Editing an antibody Fv against a PIN domain protein

The starting design is an antibody Fv lying across a helix of a PIN domain-containing protein from Streptomycetaceae. Nothing here was measured: structures and effects on binding are all model predictions.

Target: MPDISYVLDCEAVSRATLGDPEMKSRLKDAHRAGIRVVTSAMTLVEAYHSKIRRPVWDWAMSGIVVEPVTKGLADEAIRLLREAGLRGHKYAIDAVLAALANRQQGRTALFTSDVDDMGKLCAKRVQVRGL

Starting design: VH: QVQLVQSGAEVKKPGASVKVSCKAFGYTFTLHAMHWVRQAPGQGLEWVGWILIGINITNYAQKFQGRVTMTRDTSISTAYMELSRLRSDDTAVYYCARDLEDSYGLGIWGQGTMVTVSS VL: DIQMTQSPSSVSASVGDRVTIACRASESVNNKLNWYQQRPGKAPQLLIYAASSLESGVPSRFSGSGSGTDFTLTINSLQPEDFATYYCQQDKSRSYTFGGGTKLEIK

Co-folded model of the target and the binder:
């Protein structure tokens, strides 16, 4: 069977690390079903909130693979910004996340609070879902 | 109050099928897995399988592969377990059980459904 | 599948006694071990999850310990309502497995 990946944007990561029941459920289901859950390192930084409690953060992060933002990934993100006509200073983190999603093997869903913008950046094979 | 209410007792002949229902109350049905666990008279607990209600993915114990089907109807918050080609050693109480919010432990159990398979 | 072995299969004890029940897994389950109590004619009830965490409403005389392959349920100062069958169960694997059970009987 092909692998399945979930890619989480800033809002998804934030909700998970604050203990949101729906995001906790999605992470539990993903782990039970063998679905790889991934985000970028810059998305993680963007998701941080001062209200985060360490045990809840640690639990959520134990189930999420955080990928580094390499030069190769950044180059891909720049290409996506160009093709979409979007400016890097506003959309850099989203573009990196979309590039990460486009790289995932197998069936890929990206969870985001902004389906329209992520839809412009992700490849057609990436299923962009709202939160 | 969180509650699982199962369908009534069934008497079946060998070779038949049975479909047990489990209706959920008091929580968001799609946010939890549903498990099925059986117990033959005088015997221990035996895990049959689970269904992830929200994404409709199933996993069955090896001994039930090919004979069990777990489904759900989210419009009426009901999970189902169907067991086919019944034999006398399938006689058992069948429980549905829901996992906890913060762990995978089975914290909420239905009352059980007795299925008797006899000629 | 991960095999779960409980011992003893039964134990006789008196009210006030301290009882321990062992559970061994065929491979490491880390802390993914749950304990259940079942009274005759009733559905099982979760006592302990994640090896040592008490479920809400469970009396403090119950405790769980262990990690990896060897786990223990301890009941301090046994009460009349504690005479039941106890099961361990691992949730490390996608396919859950239960131990064979330990019946706790009044002496």
């Amino acid at each position: 069977m092909p692998d399945i990946s979930y890619v989480l944007d800033c809002e998804a990561v934030s909700r998970a690390t604050l203990g949101d029941p729906e995001m906790k459920s999605r992470l539990k289901d993903a782990h039970r079903a063998g679905i790889r859950v991934v985000t970028s390192a810059m998305t993680l930084v963007e998701a941080y909130h001062s209200k985060i409690r360490r045990p809840v953060w640690d639990w959520a992060m134990s189930g999420i693979v955080v990928e580094p933002v390499t030069k190769g990934l950044a180059d891909e993100a720049i290409r996506l910004l160009r093709e979409a006509g979007l400016r890097g200073h506003k959309y850099a983190i989203d573009a990196v996340l979309a590039a990460l999603a486009n790289r995932q093997q197998g069936r890929t869903a990206l969870f985001t609070s902004d389906v329209d913008d992520m839809g412009k950046l992700c490849a057609k094979r990436v299923q962009v879902r709202g939160l | 109050q969180v509650q699982l209410v199962q369908s009534g007792a069934e008497v079946k002949k060998p070779g038949a099928s049975v479909k047990v229902s489990c209706k959920a109350f008091g929580y968001t049905f799609t946010l939890h897995a549903m498990h099925w666990v059986r117990q033959a008279p005088g015997q221990g607990l035996e895990w049959v399988g689970w269904i992830l209600i929200g994404i409709n993915i199933t996993n069955y114990a090896q001994k039930f592969q090919g004979r069990v089907t777990m489904t759900r109807d989210t419009s009426i918050s009901t999970a189902y377990m169907e067991l086919s080609r019944l034999r006398s050693d399938d006689t058992a109480v069948y429980y549905c059980a829901r996992d906890l919010e913060d762990s995978y432990g089975l914290g909420i159990w239905g009352q059980g459904t007795m299925v008797t398979v006899s000629s | 599948d991960i095999q779960m072995t409980q011992s003893p299969s039964s134990v006789s004890a008196s009210v006030g006694d301290r009882v321990t029940i062992a559970c061994r897994a065929s491979e490491s389950v880390n802390n993914k071990l749950n304990w259940y109590q079942q009274r005759p004619g009733k559905a099982p009830q979760l006592l302990i999850y994640a090896a040592s965490s008490l479920e809400s409403g469970v009396p403090s005389r119950f405790s769980g310990s262990g990690s990896g392959t060897d786990f223990t349920l301890t009941i301090n100062s046994l009460q009349p309502e504690d005479f039941a069958t106890y099961y361990c169960q691992q949730d490390k694997s996608r396919s859950y497995t239960f131990g064979g059970g330990t019946k706790l009987e009044i002496k």

Numbering is sequential along each chain; HC and LC mark the binder's heavy and light chains. HC Leu31 rests on target Glu22 and Ser25, while HC Asp99 and Asp102 pair with target Lys28 and Lys24. Further along, HC Trp50, Leu52 and Tyr104 gather around target Arg32, whose backbone hydrogen-bonds to LC Arg94. This is our first template, the running best against which a candidate is judged.

The first candidate changes HC leucine 31 to isoleucine, serine 103 to glycine and tyrosine 104 to glutamine, plus LC tyrosine 96 to arginine. It ranks far lower. No reliable pose emerges, so we can only suspect the loss of aromatic packing on target Lys28 and Arg32, or the added positive charge near them.

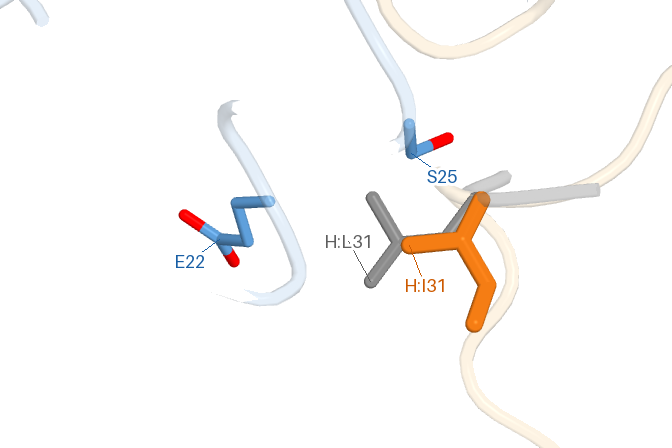
HC leucine 31 to isoleucine beside target Glu22 and Ser25, with the old side chain gray, the new orange and the target blue. Here and below, any dashes link polar atoms that lie close in one sampled model; some don't hold up in repeat predictions, and the text doesn't count them.

Next come HC leucine 31 to serine, isoleucine 55 to valine, asparagine 56 to tyrosine and aspartate 99 to glutamate. Predicted binding is improved, and this becomes the template. HC Ser31 keeps the backbone bond to target Ser25 and hydrogen-bonds to Arg26, while HC Thr28 gains bonds to target Glu22. HC Val55 settles on target Tyr6 and Ile35, which isoleucine only grazed. The longer HC Glu99 bridges to target Arg32 as well as Lys28, despite nearby Asp29. HC Tyr56 makes no lasting contact, and the credit cannot be divided.

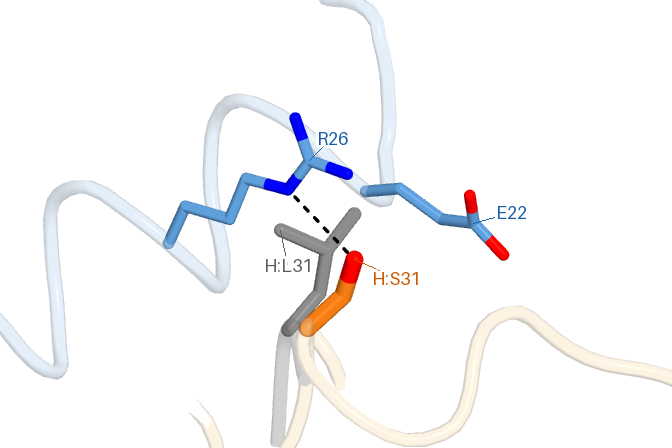
HC leucine 31 to serine near target Glu22 and Arg26, with the old binder laid onto the new pose.

With HC glutamate 99 to isoleucine and serine 103 to proline, the predicted effect is strongly negative. The binder cannot be placed confidently. Isoleucine cannot form the salt bridges to target Lys28 and Arg32, and proline may distort a backbone that was bonded to Lys28.

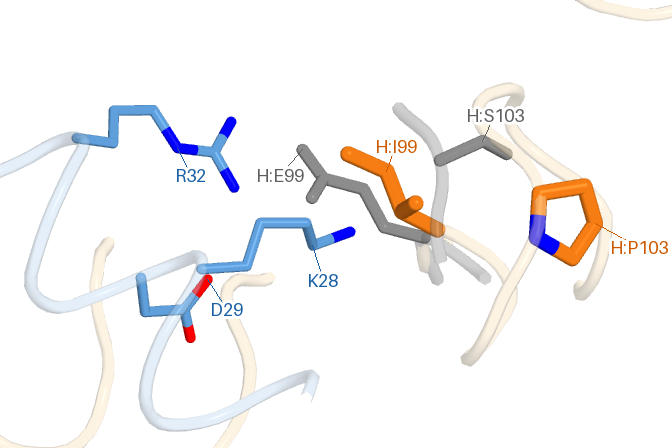
HC glutamate 99 to isoleucine and serine 103 to proline, laid onto the earlier pose by target Lys28, Asp29 and Arg32.

Changing HC glycine 54 to valine and LC aspartate 91 to histidine gives a candidate that ranks higher and takes over as template. Where glycine offered almost nothing, HC Val54 lies against target Phe111 and Arg129, with a backbone bond to the latter. HC Val55 trades target Ile35 for Ile4 and gains a backbone bond to Arg107. Since LC position 91 has no stable contact either way, this firmer seat on the target's strands is the likelier explanation.

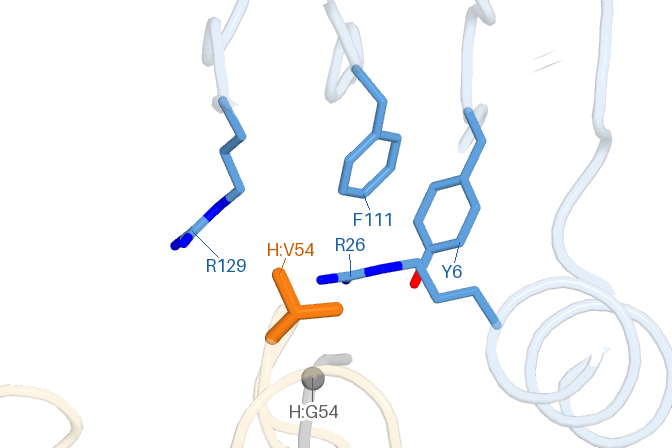
HC glycine 54 to valine among target Tyr6, Arg26, Phe111 and Arg129.

HC threonine 30 to serine, paired with LC tyrosine 96 to serine, underperforms in silico. Both positions keep a hydroxyl, yet HC Ser30 loses the hydrogen bond to target Arg26 and LC Ser96 the one to target Arg32. Placement probably matters, and serine has far less reach than tyrosine.

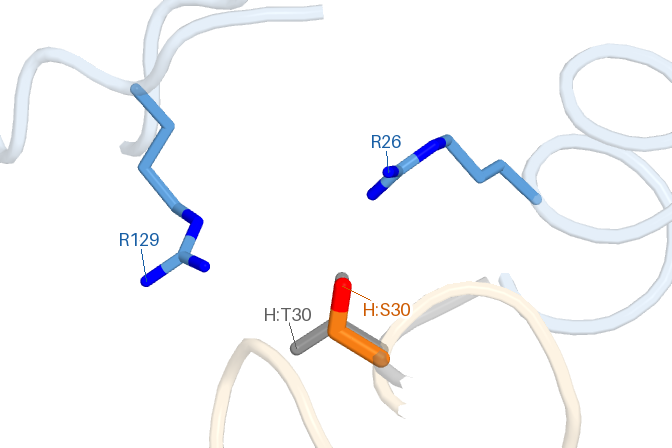
HC threonine 30 to serine near target Arg26 and Arg129.

For HC tyrosine 104 to valine with LC tyrosine 96 to phenylalanine, predicted binding is reduced. HC Tyr104 lay along target Lys28 and Arg32 and bonded to the Lys28 backbone; valine only skims them. LC Phe96 lacks the hydroxyl that held target Arg32. Either loss could be responsible.

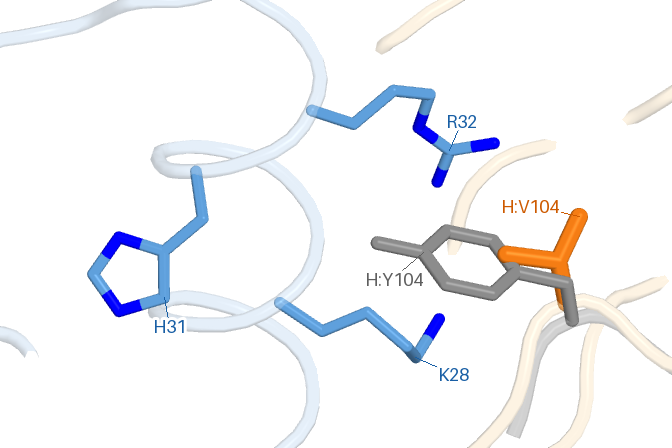
HC tyrosine 104 to valine beside target Lys28, His31 and Arg32.

The candidate carrying HC tyrosine 27 to serine and serine 31 to phenylalanine ranks much lower. It has no trustworthy pose. A ring may be too bulky where HC Ser31 fitted against target Glu22 and Arg26, and HC Tyr27, hardly touching the target, may have supported its own loop.

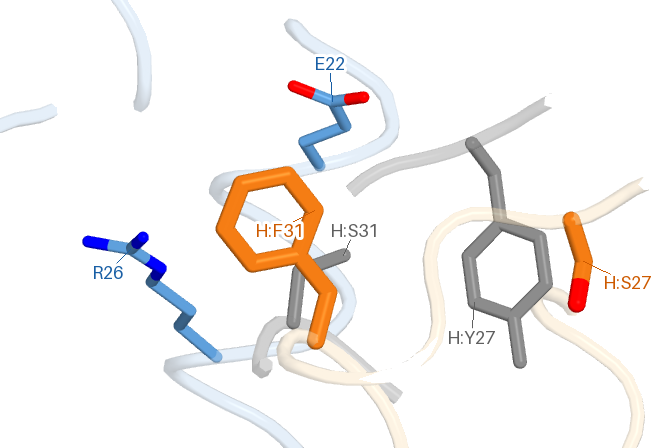
HC serine 31 to phenylalanine and tyrosine 27 to serine, with target Glu22 and Arg26.

HC leucine 100 to aspartate and aspartate 102 to histidine together have a negative predicted effect. HC position 100 keeps its backbone bond to target Lys28, but HC His102 gives up the salt bridge to target Lys24. An acid two positions away apparently cannot substitute. Backbone bonds from HC Ala33 to target Asp29 and HC Val54 to target Arg129 also disappear.

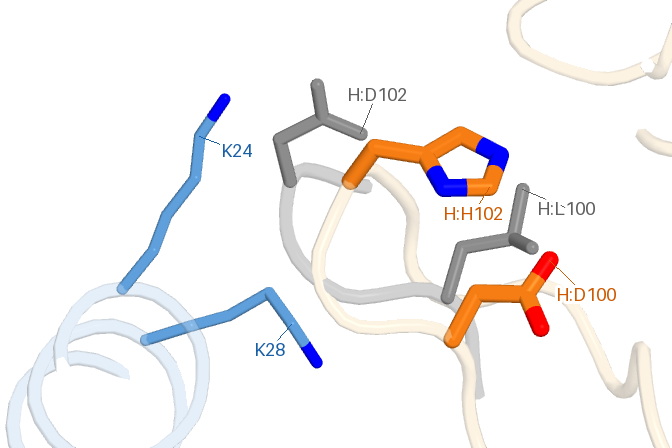
HC leucine 100 to aspartate and aspartate 102 to histidine, near target Lys24 and Lys28.

Another candidate combines HC serine 31 to alanine, valine 54 to tryptophan, valine 55 to isoleucine and glutamate 101 to methionine, and ranks lower. The edited sites explain little, since their backbone bonds survive and their packing persists or shifts. The cost may lie along the target helix, where HC Thr28 and Ala33 lose backbone bonds to target Glu22 and Asp29, and HC His32 stops packing against target Ser25.

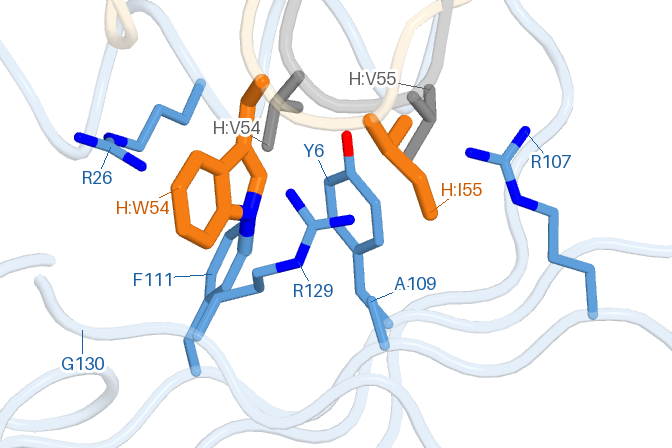
HC valine 54 to tryptophan and valine 55 to isoleucine, by target Tyr6, Arg107, Phe111 and Arg129.

Take HC leucine 100 to tyrosine, aspartate 102 to tryptophan and serine 103 to aspartate, with LC tyrosine 96 to aspartate: predicted binding is sharply reduced. Without a dependable pose, the new contacts are unknown. Removing the partners of target Lys24 and Arg32 while adding large rings to the loop plausibly contributes.

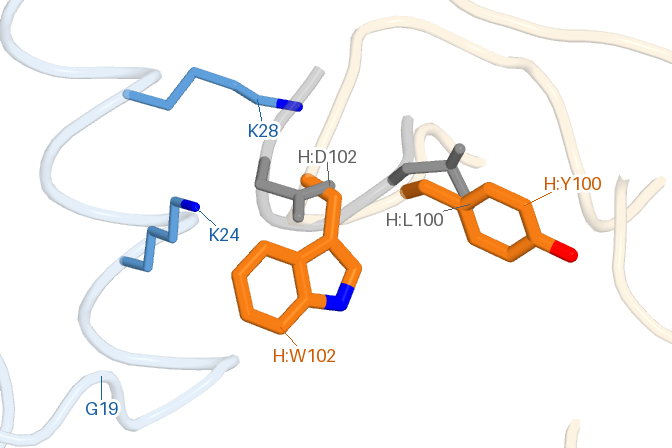
HC aspartate 102 to tryptophan and leucine 100 to tyrosine, with target Gly19, Lys24 and Lys28.

HC serine 31 to methionine with LC tyrosine 96 to valine underperforms badly in silico. HC Met31 retains the backbone bond to target Ser25 but leaves Arg26, and HC Thr28 loses its bonds to target Glu22, suggesting that the longer side chain displaces the loop. LC Val96 also lets go of target Arg32, so the blame may be shared.

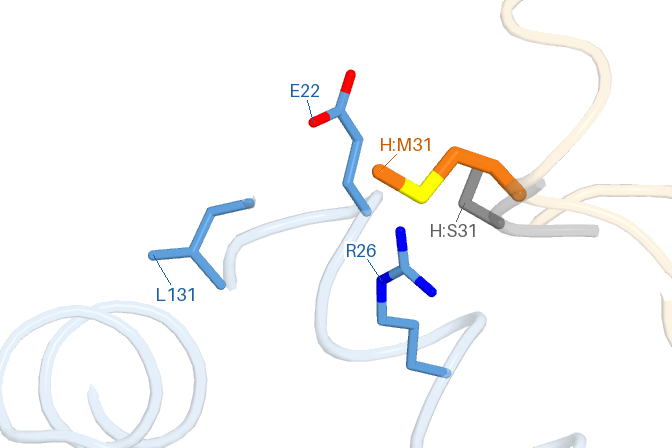
HC serine 31 to methionine near target Glu22, Arg26 and Leu131.

With HC tyrosine 104 to aspartate and LC valine 29 to isoleucine, the predicted effect is positive, and both edits enter the template. HC Asp104 replaces ring packing with a salt bridge to target Lys28, which also gains a backbone bond from HC Glu101. HC Glu99 releases that lysine and keeps target Arg32. LC Ile29 stays out of contact, so the gain probably comes from giving each basic residue its own acid, compensation that neither glutamine nor valine at HC 104 could offer.

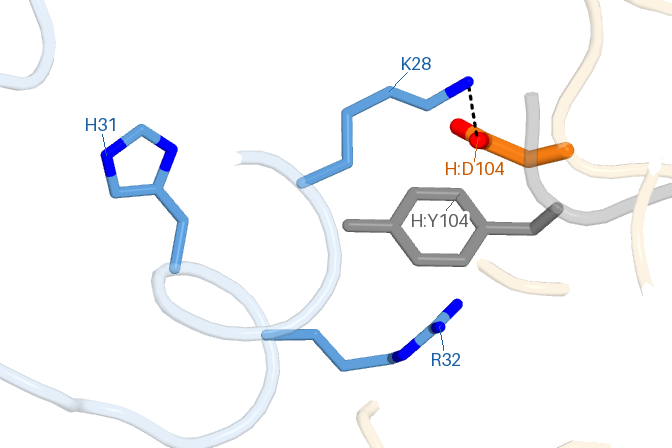
HC tyrosine 104 to aspartate beside target Lys28, His31 and Arg32.

Editing HC threonine 30 to tryptophan and valine 55 to tyrosine yields a candidate that ranks far lower. HC Trp30 swaps the hydrogen bond to target Arg26 for packing. HC Tyr55 reaches target Asp29, Ala30 and Ile35 but abandons Ile4 and Arg107. HC Ala33, Trp50 and Ile57 lose contacts too, as though the rings were wedging the surfaces apart.

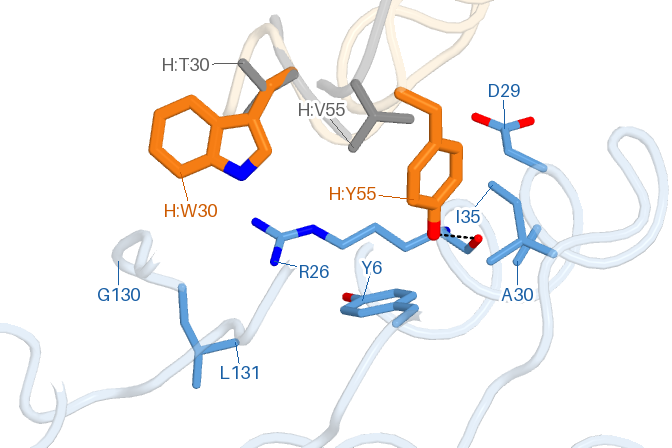
HC valine 55 to tyrosine and threonine 30 to tryptophan, among target Tyr6, Arg26, Asp29, Ile35 and Leu131.

HC serine 31 to leucine and glutamate 99 to aspartate restore two starting residues, and predicted binding is greatly reduced. HC Asp99 bridges to both target Lys28 and Arg32, and HC Leu31 keeps serine's contacts. However, HC Thr28 and Thr30 lose their bonds to target Glu22 and Arg26. The resemblance to methionine points toward leucine, though the edits are not separated.

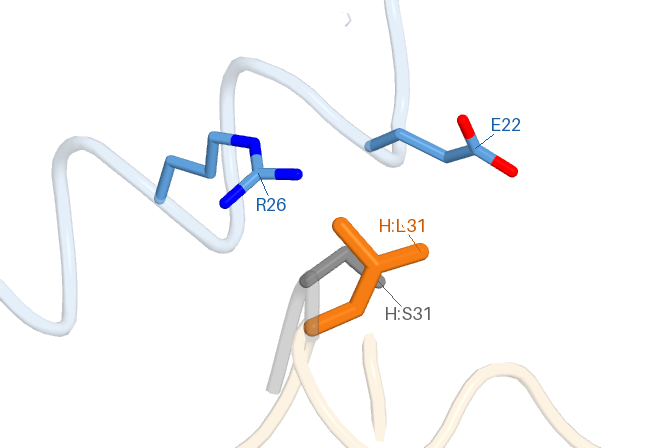
HC serine 31 to leucine by target Glu22 and Arg26.

For HC tyrosine 27 to phenylalanine with aspartate 104 to methionine, the predicted effect is strongly negative. HC Met104 leans on target Lys28 and Arg32 without a charge, leaving HC Glu99 to serve both again. HC Phe27 loses a glancing contact with target Glu22, while HC Thr30 and His32 lose bonds to target Arg26 and Ser25. Both loops may contribute.

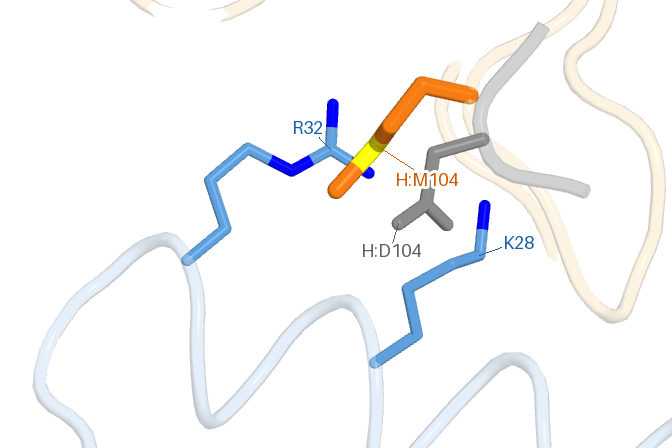
HC aspartate 104 to methionine beside target Lys28 and Arg32.

The best design is therefore the template with HC Ser31, Val54, Val55, Tyr56, Glu99 and Asp104, and LC Ile29 and His91. It ranks far higher than the start, with a confidently predicted interface.

Final design: VH: QVQLVQSGAEVKKPGASVKVSCKAFGYTFTSHAMHWVRQAPGQGLEWVGWILIVVYITNYAQKFQGRVTMTRDTSISTAYMELSRLRSDDTAVYYCARELEDSDGLGIWGQGTMVTVSS VL: DIQMTQSPSSVSASVGDRVTIACRASESINNKLNWYQQRPGKAPQLLIYAASSLESGVPSRFSGSGSGTDFTLTINSLQPEDFATYYCQQHKSRSYTFGGGTKLEIK

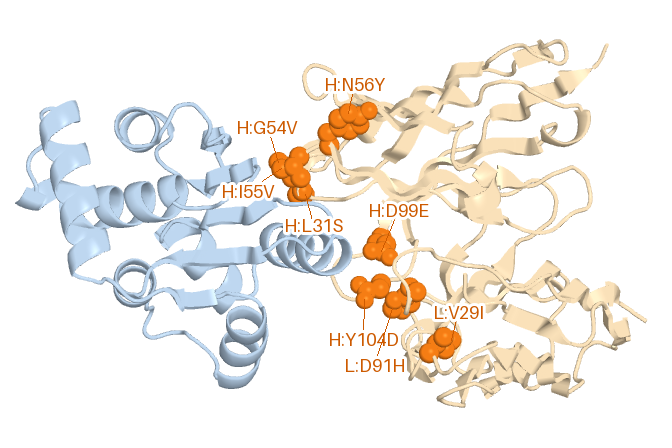
The final complex, with the target pale blue, the binder pale orange and side chains that differ from the start as orange spheres.

Against this target, the predictions favor acids facing the basic side of the helix: HC Asp102 for target Lys24, HC Asp104 for Lys28 and HC Glu99 for Arg32, with HC Trp50 and LC Arg94 and Tyr96 also holding that arginine. They favor small hydroxyl residues, HC Thr28, Thr30 and Ser31, against target Glu22, Ser25 and Arg26, and compact hydrophobic ones, HC Val54 and Val55, on the strand patch of target Ile4, Tyr6 and Phe111.

They disfavor bulk at HC 30, 31, 54 and 55, removal of those acids, and replacement of HC Ser103 or LC Tyr96. Because every candidate carries several edits, each preference remains an inference from combinations.